# Shaping a minibinder against tubulin-specific chaperone A

The surface covered by this binder was a stretch of helices on tubulin-specific chaperone A from Hymenostomatida. It offered a cluster of arginine and lysine, several glutamates, and a few less polar side chains between them.

The target sequence: MDPVLKQLKIKSGAVKRLQKEYVCYQLEEQKQKEKLEQMKQQGVDDYEIKKMTEFLEETQAVFPGCRTRLQDTLNEFTSWMNENGDNLAIKDTQEKTEAEDIIQQATQFLEQLNALN

The starting binder, 63 residues long: SDEVPGETPEERLERRTRLGVRYFPLMSRIVLEEAEEDPSMTREEALRLIEEAYEEMIRYIFQ

Co-folded model of the target and the binder:
Amino acid sequence: MDPVLKQLKIKSGAVKRLQKEYVCYQLEEQKQKEKLEQMKQQGVDDYEIKKMTEFLEETQAVFPGCRTRLQDTLNEFTSWMNENGDNLAIKDTQEKTEAEDIIQQATQFLEQLNALN
Amino acid sequence: SDEVPGETPEERLERRTRLGVRYFPLMSRIVLEEAEEDPSMTREEALRLIEEAYEEMIRYIFQ
Repeated sequence: MDPVLKQLKIKSGAVKRLQKEYVCYQLEEQKQKEKLEQMKQQGVDDYEIKKMTEFLEETQAVFPGCRTRLQDTLNEFTSWMNENGDNLAIKDTQEKTEAEDIIQQATQFLEQLNALN
Repeated sequence: SDEVPGETPEERLERRTRLGVRYFPLMSRIVLEEAEEDPSMTREEALRLIEEAYEEMIRYIFQ
């Protein structure tokens, strides 16, 4: 495999996985919120409510770091693509088309997250 | 920022360990799912990505 094509796959994969990671944390947060609400409706002991609330807050604390890593990795990959996207090893490949889709999706995802703030 | 006001080094280590252990299996699952979907991903590449995720967890815990 050509070194430039290999780097394209590695870098685009890293962006895609970081976005999936963020989505997984969102799903975990939602499950924890639903569990906490269920516990409150069932009249669960206040100490157990406190423990579940702390558990949820710990999950919420991972979002800023994950968002920063995704943004930084996307910026790095976008810059790499601007410098290398016309290289003969990649310019007419399906891998480049898929990488451009990955960039577009991660950009839109981060824009949606930024708009919520 | 990951900092908690008033947290001791021991409390930070315990908290970061809980978070790392909680979420490393999720990262491993993401890689394994990608390997199932992409025939071009070799076993060696999947293992390297999982090892990288583990190393990042370790750095986070002890940073």

All structures and effects on binding described here came from computational prediction, with nothing measured at the bench.

At the start, the binder's first helix did most of the touching. Its R18, L19 and R22 gathered around target E58, its Y23 lay against target Y25 and E28, and its I30 rested on target R17, K20, E21 and C24. Each trial made replacements in the best design so far, the incumbent, and was judged against it.

## Trial 1: L19→Q + L26→I

With L19→Q + L26→I in the first helix, predicted affinity stayed about level. Position 19 moved from target E58 to V62, and I26 settled against target C24 and Y25. However, binder R22 lost its salt bridge to target E58, and binder Y23 its hydrogen bond to target T59. Gains and losses may have cancelled, and the starting design remained.

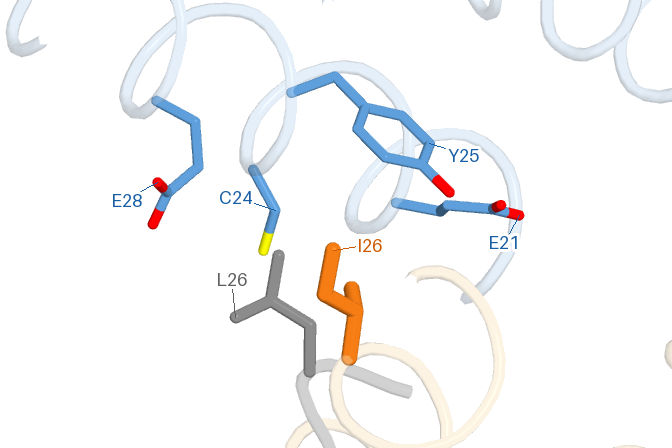
L26→I near target E21, C24, Y25 and E28, with the old side chain gray, the new one orange and target residues blue. Each close-up shows one of several predicted models, with close polar atoms joined by dashes; the text follows the consensus of the predictions, so the two can differ.

## Trial 2: L19→F

The L19→F variant was predicted to bind more weakly and was dropped. The ring lay on target Y25 and V62, whereas leucine had touched E58. The neighbouring polar bonds broke as in trial 1, so those losses alone did not explain the decline.

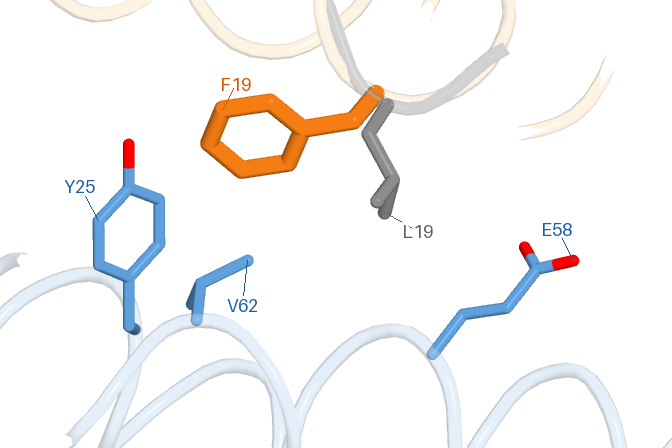
L19→F beside target Y25, E58 and V62.

## Trial 3: R15→M + R22→K

The predicted effect of R15→M + R22→K was neutral, leaving the incumbent in place. Position 15 only grazed target E58 either way. Lysine at 22 preserved the salt bridge to target E58 and the hydrogen bond to T59, suggesting that another long, positive side chain could serve in this setting.

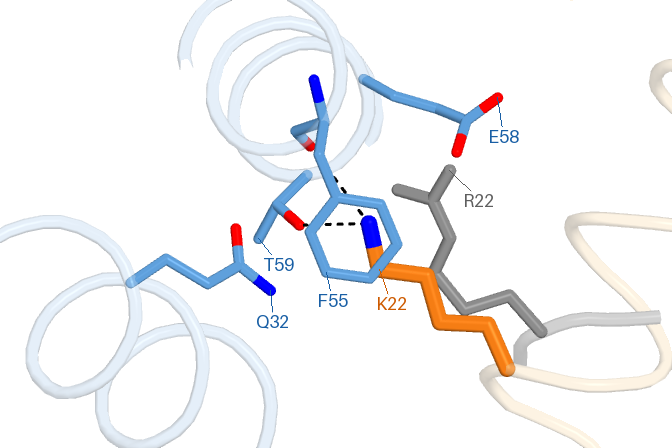
R22→K among target Q32, F55, E58 and T59.

## Trial 4: E37→D + E56→D

E37→D + E56→D, one replacement in each helix, left predicted affinity essentially unchanged and was not kept. The glutamates had brushed target K20 and R69, respectively, and the shorter aspartates made no lasting contact. Those marginal touches apparently mattered little.

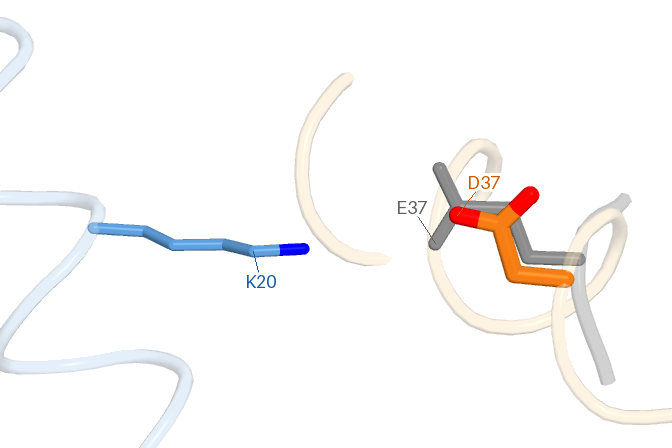
E37→D with target K20.

## Trial 5: Y23→F + I30→Y

After Y23→F + I30→Y, predicted affinity decreased sharply, and the incumbent stood. Lacking the hydroxyl, F23 still touched target T59 but could not hydrogen-bond to it. The bulky Y30 kept target C24 while losing R17, K20 and E21. Either replacement could have been responsible.

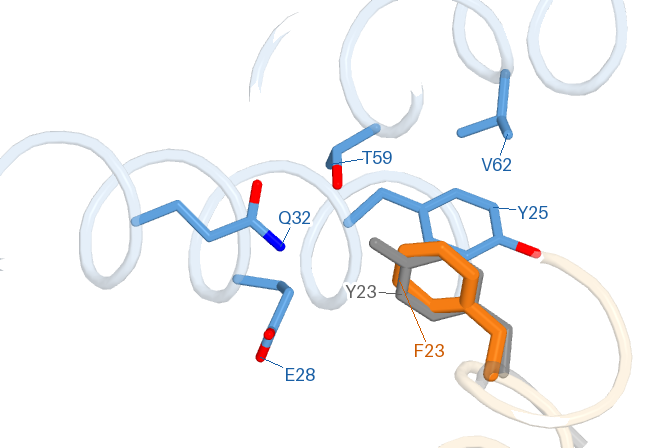
Y23→F amid target Y25, E28, T59 and V62.

## Trial 6: Y23→R + S28→V

The design carrying Y23→R + S28→V was predicted to bind more tightly and became the incumbent. R23 gave up tyrosine's contacts for a salt bridge with target E21, despite lying near the positive target R69. Binder R22 now paired with target E28, and binder E33 with target K20. Position 28 of the binder made no stable contact before or after. Better charge pairing was a plausible cause, although a contribution from valine could not be excluded.

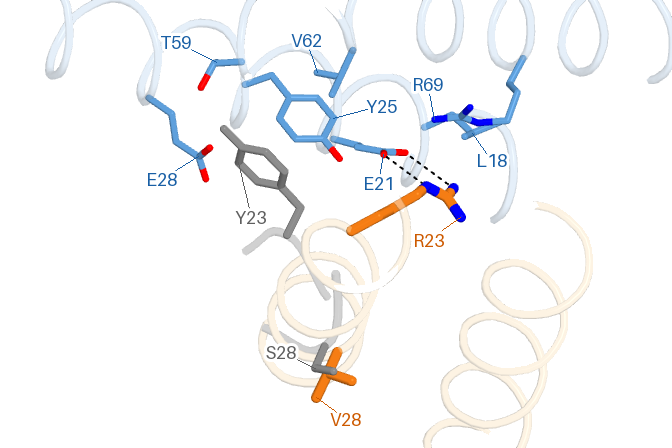
Y23→R + S28→V, with target residues including E21, Y25, E28 and R69.

## Trial 7: E51→R + A53→F

For E51→R + A53→F, both in the second helix, the predicted effect was positive, and both were carried forward. Position 51 stayed clear of the target, and F53 merely skimmed target R17, which alanine had not reached. The contacts did not account for this gain.

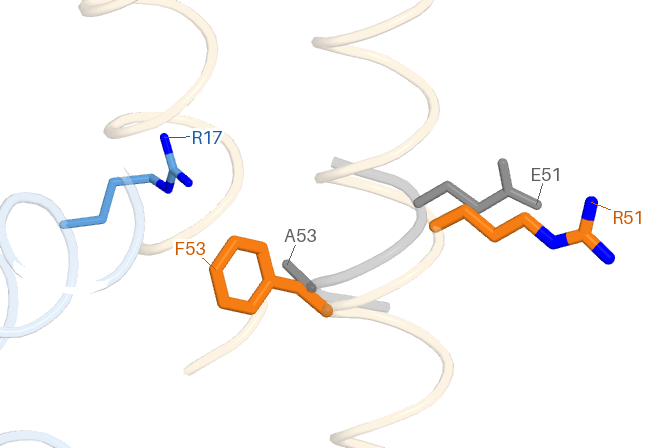
E51→R + A53→F with target R17.

## Trial 8: L19→R

L19→R was expected to enhance affinity, and it joined the incumbent. By now leucine made only glancing contact with target E58 and V62. Arginine formed a salt bridge with the former and leaned on the latter. Glutamine and phenylalanine had also reached V62, in an earlier background and without benefit, so the charged tip was the likelier advantage.

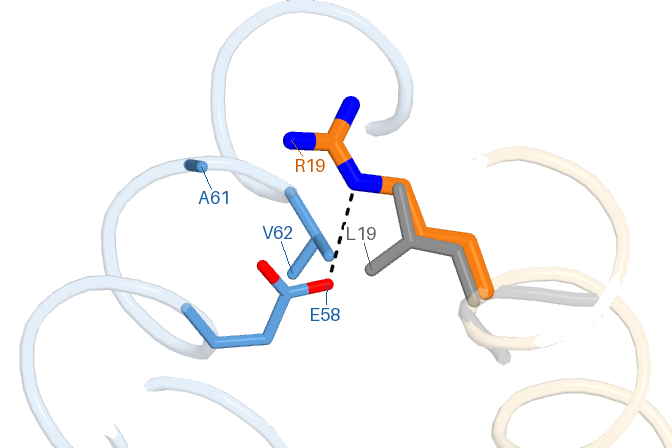
L19→R beside target E58, A61 and V62.

## Trial 9: R22→I

With R22→I, the binder was predicted to bind far worse, so arginine stayed. It had supplied a salt bridge to target E28 and a hydrogen bond to T59, while isoleucine found no steady partner. Together with trial 3, this suggested that the position needed reach and a positive, hydrogen-bonding tip.

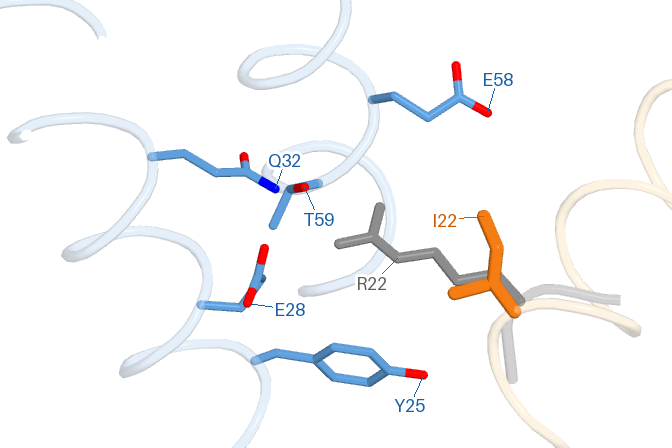
R22→I near target Y25, E28, E58 and T59.

## Trial 10: R23→Q

R23→Q had a strongly negative predicted effect and was discarded. Glutamine still touched target E21, but a hydrogen bond took the place of the salt bridge, and binder R19 lost its pairing with target E58. This single replacement suggested that polarity without charge was insufficient at position 23.

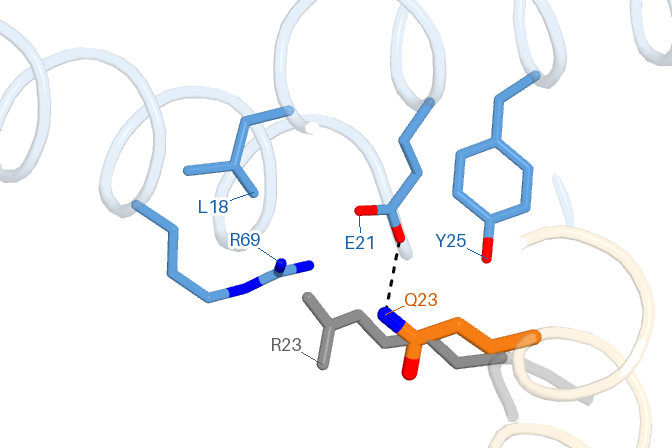
R23→Q among target L18, E21, Y25 and R69.

## Trial 11: E56→D

On its own, E56→D was predicted to bind about as well as the incumbent, which was retained. Shortening this second-helix side chain again removed a faint touch on target R69, in agreement with trial 4.

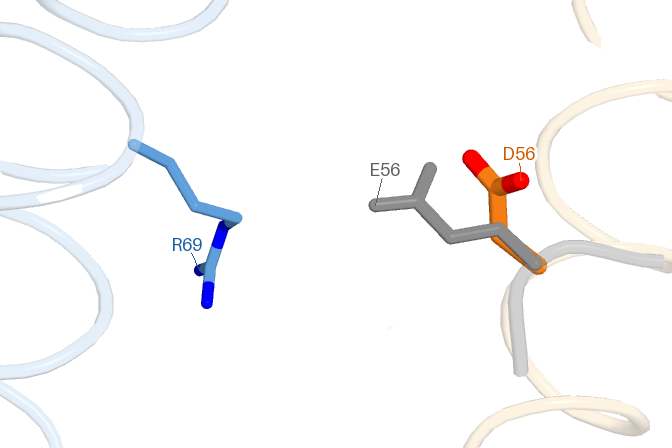
E56→D with target R69.

## Trial 12: I30→T + M41→F

I30→T + M41→F was expected to reduce affinity greatly and was set aside. The smaller, more polar T30 held on to target R17 but lost K20 and E21. In the binder's loop, F41 lost methionine's fleeting contact with target R17. Thinner packing at 30 seemed a reasonable explanation, though the loop change was never tested separately.

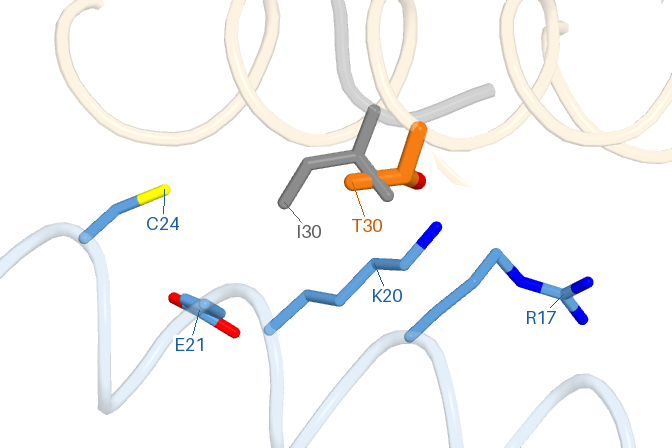
I30→T against target R17, K20, E21 and C24.

## Trial 13: R22→K + R23→M

Predicted affinity decreased steeply with R22→K + R23→M, and both arginines remained. K22 kept the salt bridge to target E28 but lost the hydrogen bond to T59. M23 lay against target E21 and Y25 with no charge to offer. The bridges from binder R19 to target E58 and from binder E33 to target K20 also vanished. The result echoed trial 10, although lysine may have shared the blame.

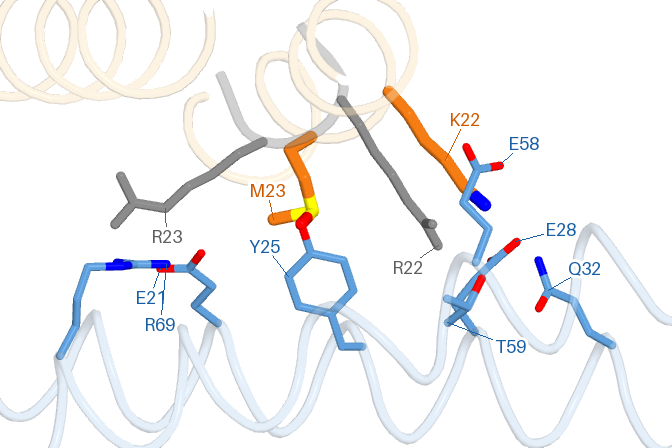
R22→K + R23→M, with target residues including E21, Y25, E28 and T59.

## Trial 14: L26→E + I30→Y

The L26→E + I30→Y variant was predicted to bind much more weakly and was rejected. L26 had covered target C24 and Y25, and I30 had covered target R17, K20 and E21. Neither newcomer held a contact, and the binder adopted a different pose. Putting charge and extra bulk into this nonpolar patch probably disrupted the fit.

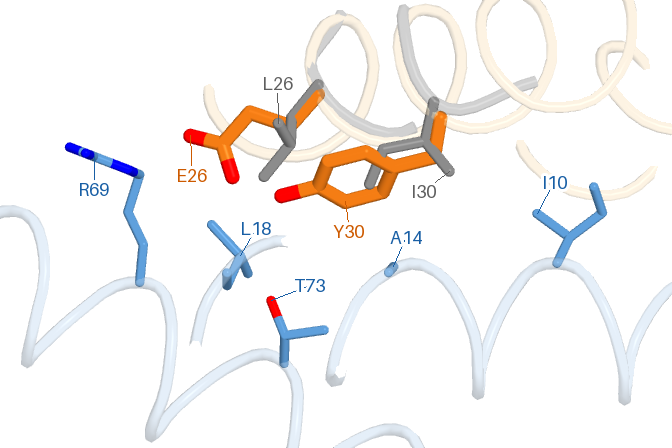
L26→E + I30→Y, with the old binder laid onto the new pose, near target I10, A14, L18, R69 and T73.

## Trial 15: V4→I + R48→E

V4→I + R48→E made no appreciable difference to predicted affinity, so the incumbent continued. Loop position 4 never engaged the target, and R48 in the second helix had only brushed target I10. Even a charge reversal seemed tolerable at that fringe.

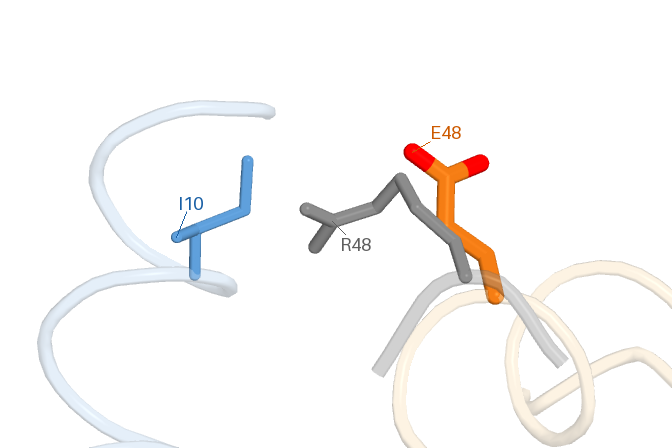
R48→E with target I10.

## Trial 16: R19→K + I30→L

With R19→K + I30→L, the predicted effect was negative, and neither was adopted. K19 still touched target V62 but lost the salt bridge to E58. L30 kept isoleucine's partners, while target K20 switched from binder E33 to binder E37. The missing bridge at 19 was the clearest suspect, but leucine's different shape could also have contributed.

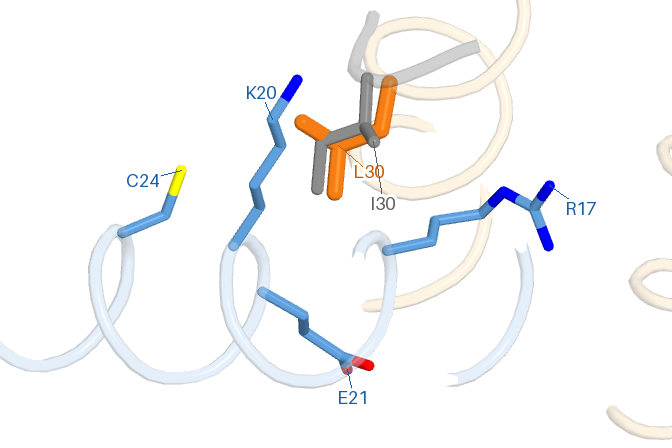
I30→L against target R17, K20, E21 and C24.

## The final design and what this target wants

The best design was the one from trial 8, carrying L19→R + Y23→R + S28→V + E51→R + A53→F. It was predicted to bind far better than the start, and its interface was modelled with confidence.

Its sequence: SDEVPGETPEERLERRTRRGVRRFPLMVRIVLEEAEEDPSMTREEALRLIREFYEEMIRYIFQ

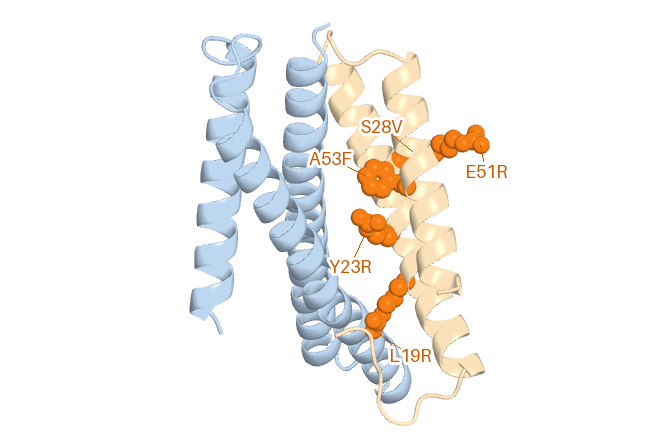
The whole final complex, with the target pale blue, the binder pale orange and side chains that differ from the start as orange spheres.

The predictions favored a first helix whose charges complemented the target's. Binder R18 and R19 paired with target E58, binder R22 with target E28 and T59, and binder R23 with target E21. Single replacements supported arginine at 19, 22 and 23, while lysine, tried only alongside other changes, never brought a gain. Farther along, binder E33 and E34 met target K20 and R17, though neither was varied.

Between these charged groups, the predictions favored medium-sized nonpolar side chains: binder L26 on target C24 and Y25, and binder I30 across target R17, K20 and E21, with the untested binder M27 and L49 adding further packing. Binder V28, R51 and F53 arrived in successful pairs, but their individual roles stayed unclear.

The changes to avoid were removing the positive charge at binder 22 or 23 and placing phenylalanine at 19. On the less direct evidence of paired replacements, the predictions also disfavored glutamate at 26 and threonine or tyrosine at 30.